# Side-chain substitutions at a nanobody interface with YxiS

The starting design was a 120-residue nanobody (VHH) modeled against YxiS, a protein from Bacillota. All structures and binding outcomes described here were computed, and none was measured.

Target sequence: MNDKDKIIIDNYQQNEKMMILVFAQWCVNNDLDPLEVYYKAYPHQQQNKVLEEMTEQTVAKEEADFIATETVLQALQLFGNDDLAFTVQEEAENFIKRSHK

Starting nanobody: QVQLQESGGGLVQPGGSLRLSCAASGSISSLNLNGWYRQDPGKGRELVALIGISGNASYAGSVKGRFTISRDNAKNTVYLEMSSLKPEDTAVYYCNALMLTREGRLRVFWGQGTQVTVSS

Predicted complex (target, then binder):
């Protein structure tokens, strides 16, 4: 692996962590457990250490900035997480129904 | 505190090109996620393109192949190069940034918007 390839891989991993943090914080902002939502989309995956790490970096929804659902959907699609994006869409539809009551 | 300022909008003929810029100032982190959104009157904002620090980019299907998002980290600026513009691309274009603070908190910042009008 040359230096150029290492830099590309490191930047990709940082972007993946950012994407997962955006997802996890969106979950917390909507009173969802990021681990529960993730494994709903991927019920056969083993422990995801990056997800656990990023979930620990979230803050309470009262301290967080608003994150639009479409931002989460596109970030997930950027990394090919279509099943998770679908699950996020389902949860967002349920949250919208509860919020409009 | 971070401020985002868009520029480069305007009136252009169908088939034309524009380059939008989004300059960030303030306490800029090295880890961020930048996007361009657009909004028609009376509708919600639609994500157009998203770019990470490494230059990895995602596009809405309606603009793929015609628009290119890029970034210049030295200038803290994100660009949207729009080509083969169509009347349906007419909208107010907004940039945003999702950033980590030094304390590791995720923050979201929005620009004020710039008008793009594609018309004969």

Numbering runs sequentially along each chain rather than following an antibody scheme. The nanobody lay across a largely helical surface. Its CDR1 touched the target's Met18, while CDR2 reached Asn15, Gln74, Ala75 and Leu78. CDR3 covered the target's Met18, Leu21 and Val22 and extended to a loop bearing Asp65. From the framework, Tyr37 hydrogen-bonded to the target's Thr71, and Leu47 rested against its Glu70 and Gln74.

Each variant was built from the best design so far, termed the parent. Substituted residues always belong to the binder, and their contact partners to the target.

## 1. Positions 33, 54 and 104

Leu33Gln, Ser54Thr and Gly104Ser altered residues that, respectively, packed on Met18, hydrogen-bonded to Asn15 and grazed Gln57. Modeled together, they appeared to impair binding severely. No reliable pose emerged. A polar glutamine may have suited Met18 poorly, but its effect was not isolated.

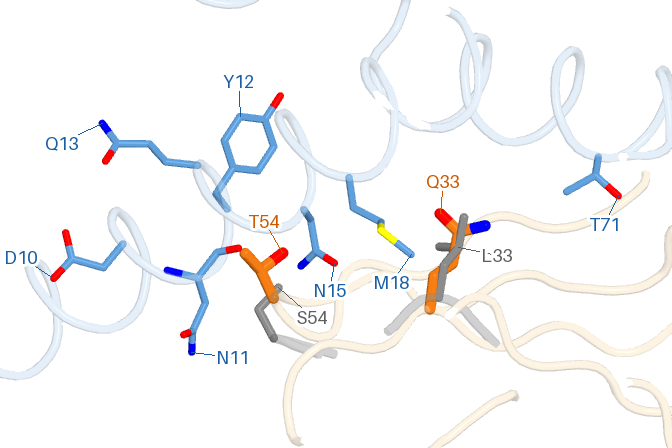
Leu33Gln and Ser54Thr overlaid on the parent's pose near Asn15 and Met18, with old side chains gray, new ones orange and target residues blue. These views use one predicted model apiece and draw its polar contacts as dashes; the description keeps to bonds found in a majority of the models.

## 2. Positions 33, 52 and 100

Leu33Pro, Gly52Val and Leu100Trp replaced residues lying against Met18, marginally against Asn15, and against Leu21. As a result, much of the predicted affinity was lost. The complex could not be placed with confidence; proline's backbone constraint and the bulk added elsewhere were both plausible causes.

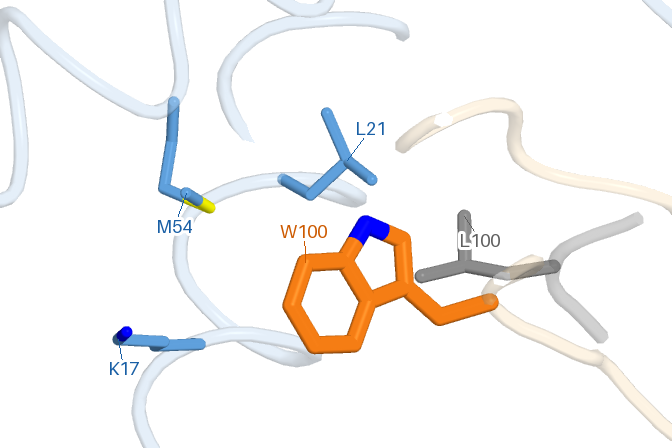
Leu100Trp with target Lys17, Leu21 and Met54.

## 3. Positions 33, 50 and 56

Leu33Val shortened the Met18 contact residue, Leu50Tyr enlarged the one on Gln74 and Ala75, and Asn56Asp added charge at the edge of Leu78 and Phe79. In this variant, the binder's predicted hold was far weaker. Without a dependable pose, the loss could not be apportioned.

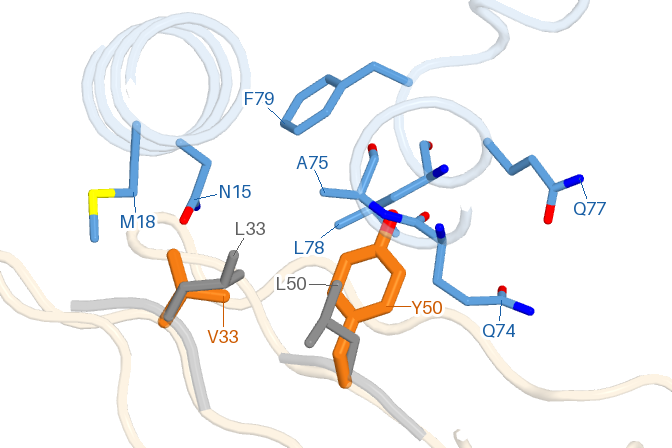
Leu50Tyr and Leu33Val overlaid on the parent's pose near Met18, Gln74 and Ala75.

## 4. Positions 31, 105 and 106

This variant combined Leu31Lys, Arg105Trp and Leu106Val. Leu31 had no stable partner, Arg105 touched Val59 and the Glu63 backbone, and Leu106 spanned Met18, Leu21, Val22 and Gln25. The modeled changes appeared to damage binding greatly, leaving the pose uncertain. Valine may have been too short for that hydrophobic patch.

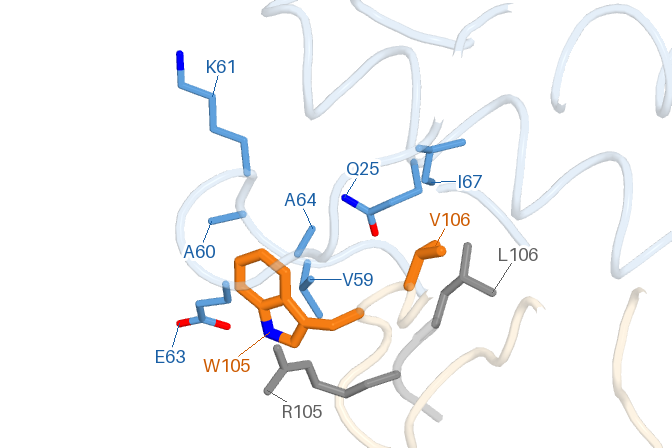
Leu106Val and Arg105Trp overlaid on the parent's pose near Gln25, Val59 and Glu63.

## 5. Position 52

Gly52Asn added a side chain where CDR2 had only brushed Asn15. Predicted affinity was gained, and this variant became the parent. Asn52 packed against Asn15, probably filling a gap with a suitably polar group, although the binder's Leu33 lost contact with Met18 and its Leu50 with Ala75.

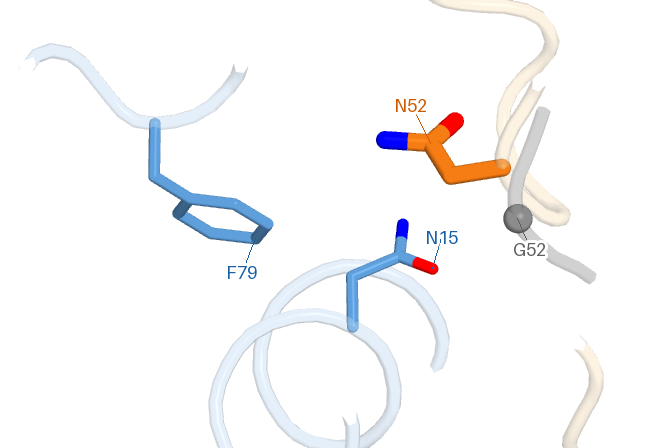
Gly52Asn with target Asn15 and Phe79.

## 6. Position 99

Met99Gln replaced a CDR3 residue at the fringe of Met18. The binder's computed hold was weaker. Gln99 remained equally peripheral, while the binder's Ile53 and Leu98 gained packing on Asn15 and Met18, so the contacts did not explain the decline.

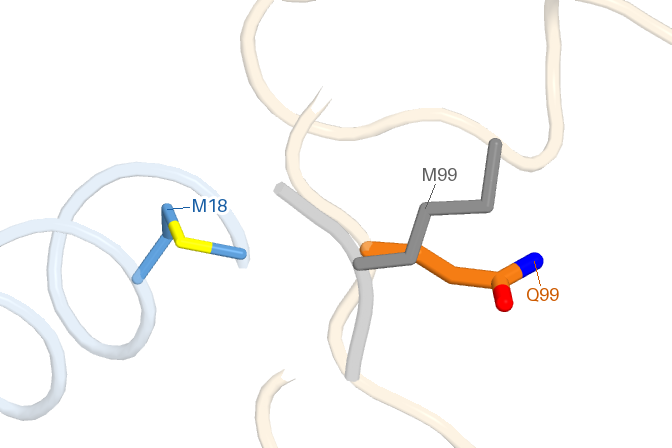
Met99Gln with target Met18.

## 7. Positions 32, 50 and 54

Asn32Gln, Leu50Trp and Ser54Gln enlarged residues that skimmed Met18, packed on Gln74 and hydrogen-bonded to Asn15. In the model, binding appeared severely impaired, and no credible pose was found. Crowding was a possible cause at any of these sites.

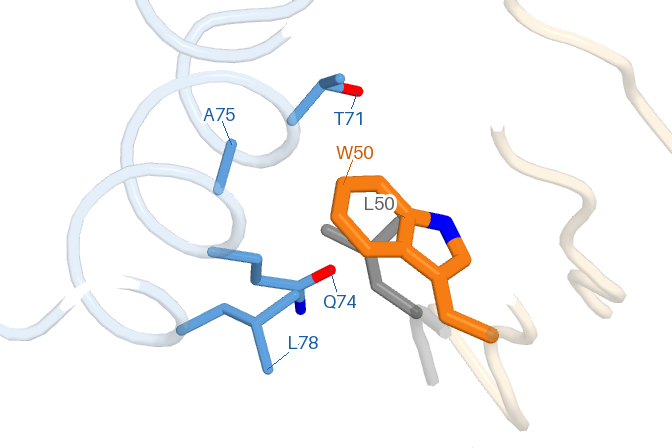
Leu50Trp with target Thr71, Gln74, Ala75 and Leu78.

## 8. Positions 31, 50 and 107

Leu31Gly, Leu50Phe and Arg107Gln changed residues that lay on Gln14, lay on Gln74 and formed a salt bridge with Asp65. Predicted affinity fell sharply, and the pose was unresolved. Neutral glutamine could not preserve the ion pair, and a ring at position 50 may again have fitted badly.

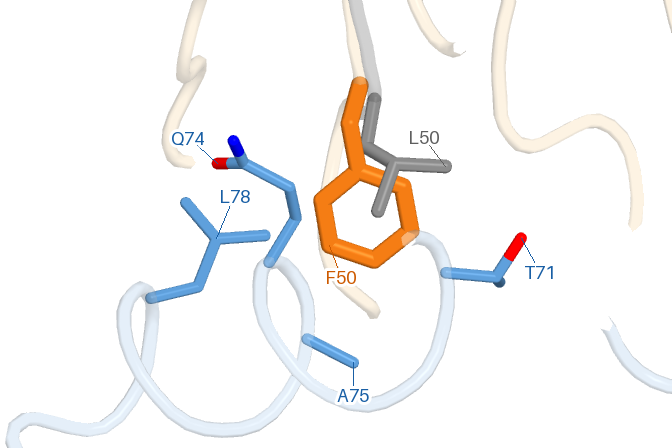
Leu50Phe overlaid on the parent's pose near Gln74, Ala75 and Leu78.

## 9. Positions 31, 58 and 98

Leu31Met, Ser58Ala and Leu98Phe came next. Leu31 had touched Gln14, Ser58 had hydrogen-bonded to Gln74 and packed on Leu78, and Leu98 had covered Val22 and Thr71. The binder's predicted hold was stronger, and all three substitutions were carried forward.

Phe98 reached Met18 as well as Val22 and Thr71, Ala58 packed on Gln74 and Leu78, and Met31 made no persistent contact. The binder's Leu50 also regained Ala75. Fuller hydrophobic coverage by the ring was a plausible benefit, though it was not separated from the other changes.

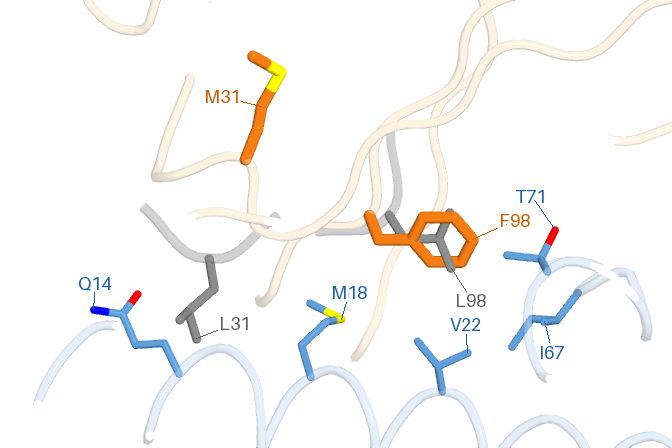
Leu98Phe and Leu31Met with target Gln14, Met18, Val22 and Thr71.

## 10. Positions 33, 56 and 59

Leu33Trp, Asn56His and Tyr59Leu replaced a Met18 contact and marginal contacts with Leu78 and Gln74. Modeled binding appeared impaired. Trp33 hydrogen-bonded to Asn15 and packed widely, including on Met18, Met19, Ala75 and Phe79; His56 met Phe79, and Leu59 had no steady partner. The binder's Phe98 lost Met18, suggesting that the new contacts came at the expense of the existing fit.

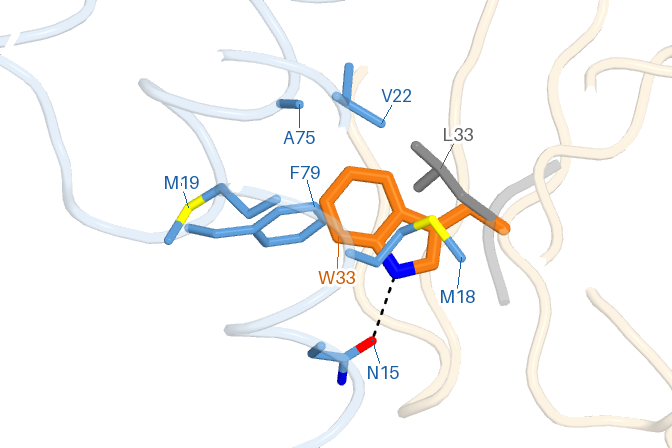
Leu33Trp with target Asn15, Met18, Met19, Ala75 and Phe79.

## 11. Positions 30, 33 and 106

Ser30Thr, Leu33Phe and Leu106Glu altered residues bordering Gln14, resting on Met18, and covering Met18, Leu21 and Val22. Predicted affinity was largely lost, with no trustworthy pose. Burying a carboxylate against hydrophobic side chains is costly, which made Glu106 a likely contributor.

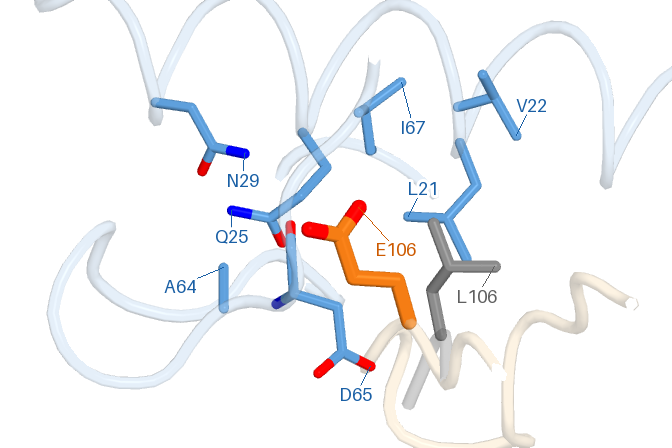
Leu106Glu overlaid on the parent's pose near Leu21, Val22 and Asp65.

## 12. Positions 33, 106 and 108

Leu33Met and Leu106Val changed the leucines around Met18, while Val108Tyr replaced a residue that packed on Asp65 and bonded to it through the backbone. The computed hold was far weaker, and the pose indeterminate. Every replacement of Leu106 had now accompanied such a collapse, although none was tested alone.

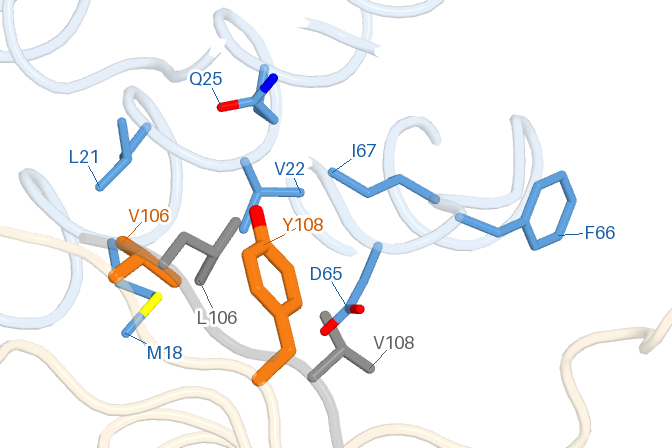
Leu106Val and Val108Tyr with target Met18, Leu21, Val22 and Asp65.

## 13. Positions 50, 52 and 98

Leu50Tyr replaced a residue nestled among Thr71, Gln74, Ala75 and Leu78. Asn52Thr altered an Asn15 contact, and Phe98Leu removed the ring from Met18, Val22 and Thr71. Modeled binding appeared greatly impaired, without a convincing pose. Since earlier parents had accommodated Leu98, positions 50 and 52 were the likelier causes.

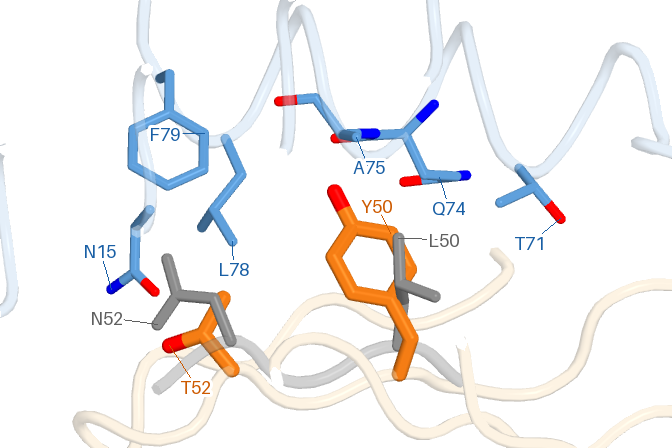
Leu50Tyr and Asn52Thr with target Asn15, Gln74, Ala75 and Leu78.

## 14. Position 32

Asn32Val removed an amide that hydrogen-bonded to Gln14 and lay against Met18. As a result, predicted affinity declined. Val32 kept only the Met18 packing, and the binder's Asn52 and Ile53 lost contacts with Asn15 and Asn11. The asparagine probably helped to seat neighboring CDR2 on this helix.

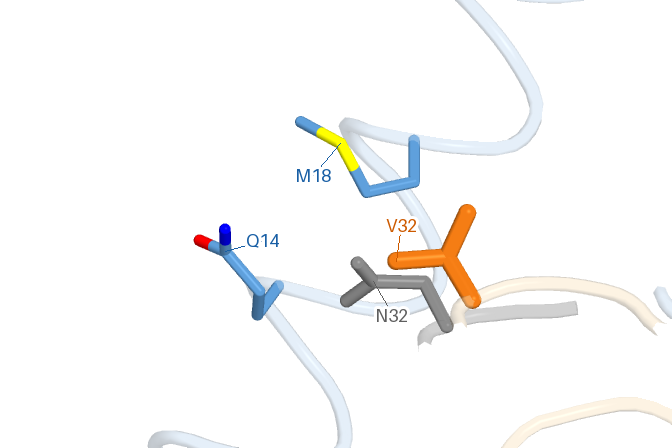
Asn32Val with target Gln14 and Met18.

## 15. Positions 53, 54 and 58

Ile53Val, Ser54Asp and Ala58Thr were combined. Ile53 had packed on Asn11, its backbone and Ser54 had both bonded to Asn15, and Ala58 had touched Gln74 and Leu78. The binder's predicted hold was weaker. Both Asn15 bonds survived and Thr58 bonded to Gln74, but Val53 no longer reached Asn11. That lost packing, or the new charge on Asp54, may have been responsible.

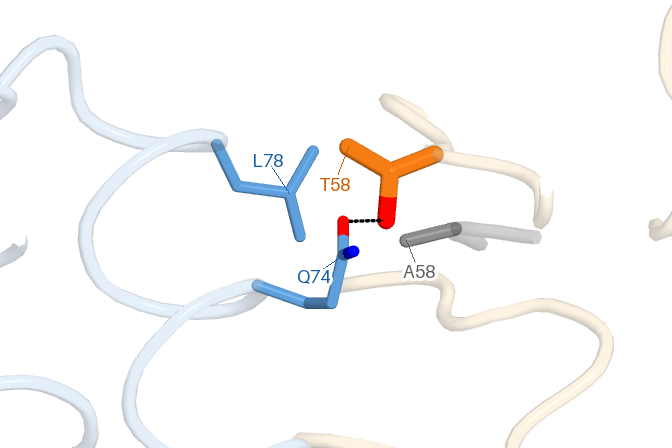
Ala58Thr with target Gln74 and Leu78.

## 16. Positions 30, 32 and 104

Ser30Leu and Gly104Phe enlarged residues on the margins of Gln14 and of Leu21 and Gln57, while Asn32Gly removed a side chain engaging Gln14 and Met18. In the model, binding appeared reduced. Phe104 packed on Gln57, but Leu30 and Gly32 had no lasting contacts. The same CDR2 contacts disappeared as with Asn32Val, again implicating the missing asparagine.

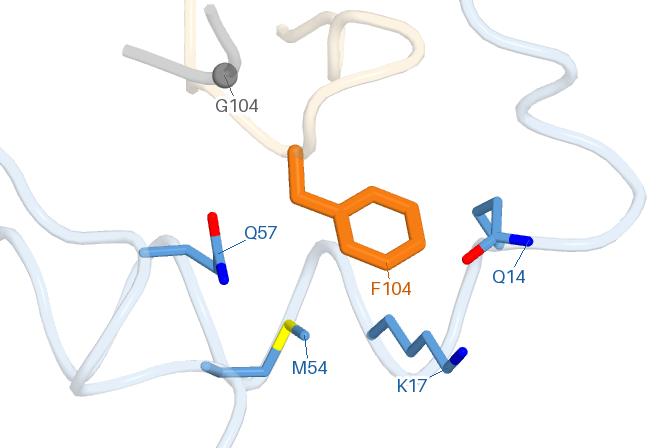
Gly104Phe with target Gln14, Lys17, Met54 and Gln57.

## 17. Position 58

Ala58Thr was tested alone, where alanine had packed on Gln74 and Leu78. Predicted affinity was essentially neither gained nor lost, and the parent was retained. Thr58 kept both contacts and added a hydrogen bond to Gln74, which perhaps only repaid the cost of displacing water. The decline in variant 15 therefore more likely arose at position 53 or 54.

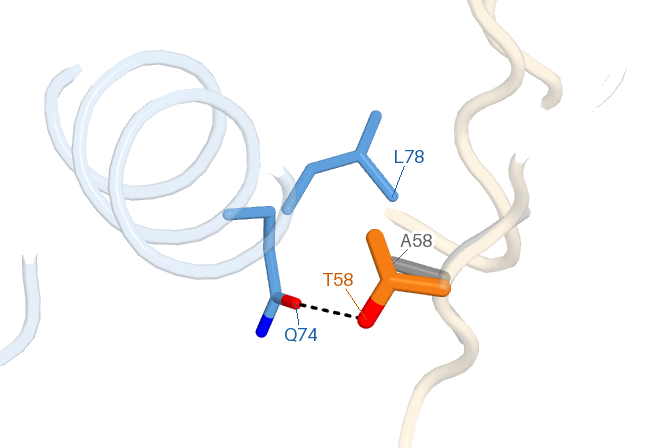
Ala58Thr with target Gln74 and Leu78.

## 18. Position 98

Phe98Gln exchanged the ring on Met18, Val22 and Thr71 for an amide. The binder's computed hold was weaker. Gln98 touched only Val22, and the binder's Leu50 lost Thr71, consistent with a pocket that preferred hydrophobic bulk.

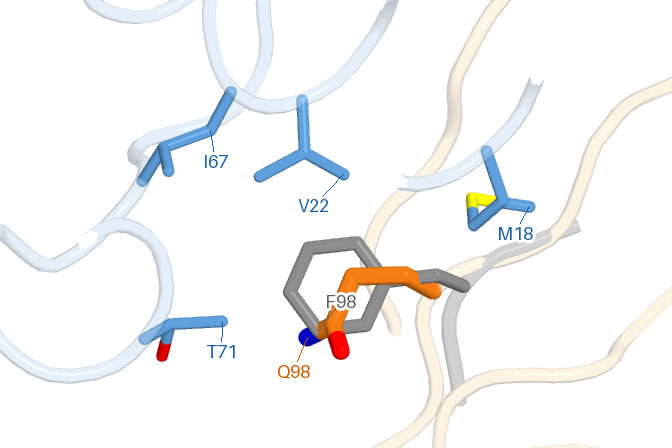
Phe98Gln with target Met18, Val22, Ile67 and Thr71.

## 19. Position 105

Arg105Glu reversed the charge of a residue that packed on Val59 and hydrogen-bonded to the Glu63 backbone. Modeled binding appeared impaired. Glu105 merely grazed Gln57, and the binder's Arg107 lost its salt bridge with Asp65. The acidic target loop probably repelled the carboxylate.

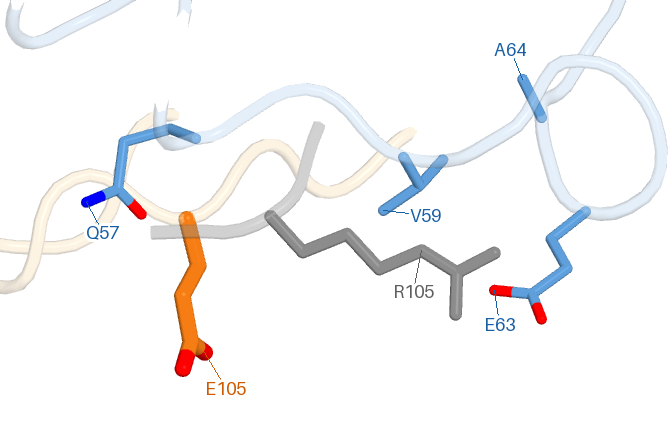
Arg105Glu with target Gln57, Val59, Glu63 and Ala64.

## The final design and the preferences of YxiS

The best design was variant 9, carrying Leu31Met, Gly52Asn, Ser58Ala and Leu98Phe. Its interface was modeled with confidence, and its predicted binding was far better than that of the starting design.

Final nanobody: QVQLQESGGGLVQPGGSLRLSCAASGSISSMNLNGWYRQDPGKGRELVALINISGNAAYAGSVKGRFTISRDNAKNTVYLEMSSLKPEDTAVYYCNAFMLTREGRLRVFWGQGTQVTVSS

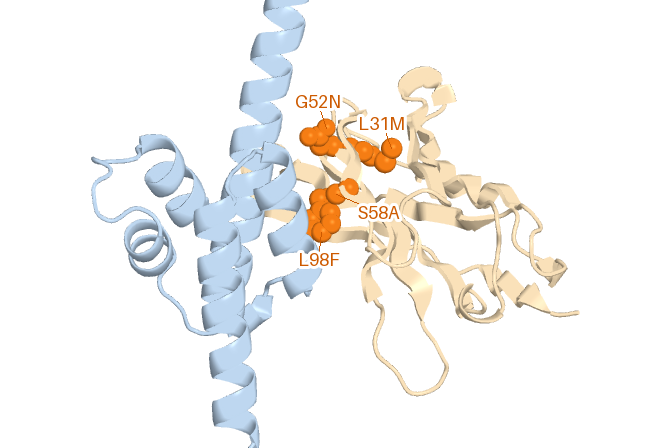
The whole final complex, with the target pale blue, the binder pale orange and side chains differing from the start as orange spheres.

The predictions favored a hydrophobic center, with the binder's Leu33, Phe98, Leu100 and Leu106 gathered around the target's Met18, Leu21 and Val22. Beside it, the binder's Asn32, Asn52 and Ser54 offered small, neutral polar groups to Gln14 and Asn15, while Ile53 reached Asn11. The target helix from Glu70 to Leu78 was met by the binder's Tyr37, Leu47 and Leu50, with alanine or threonine serving equally at position 58. The acidic loop favored arginines at binder positions 105 and 107, alongside the backbone bond from Val108.

The predictions disfavored valine or glycine at binder position 32, glutamine at 98 or 99, and negative charge at 105. Aromatic rings at 50 and replacements of Leu33 or Leu106 also consistently fared poorly, although always in combination with other changes. Added contacts alone did not ensure better predicted binding; the favored side chains filled available space while leaving the central packing and its polar anchors largely intact.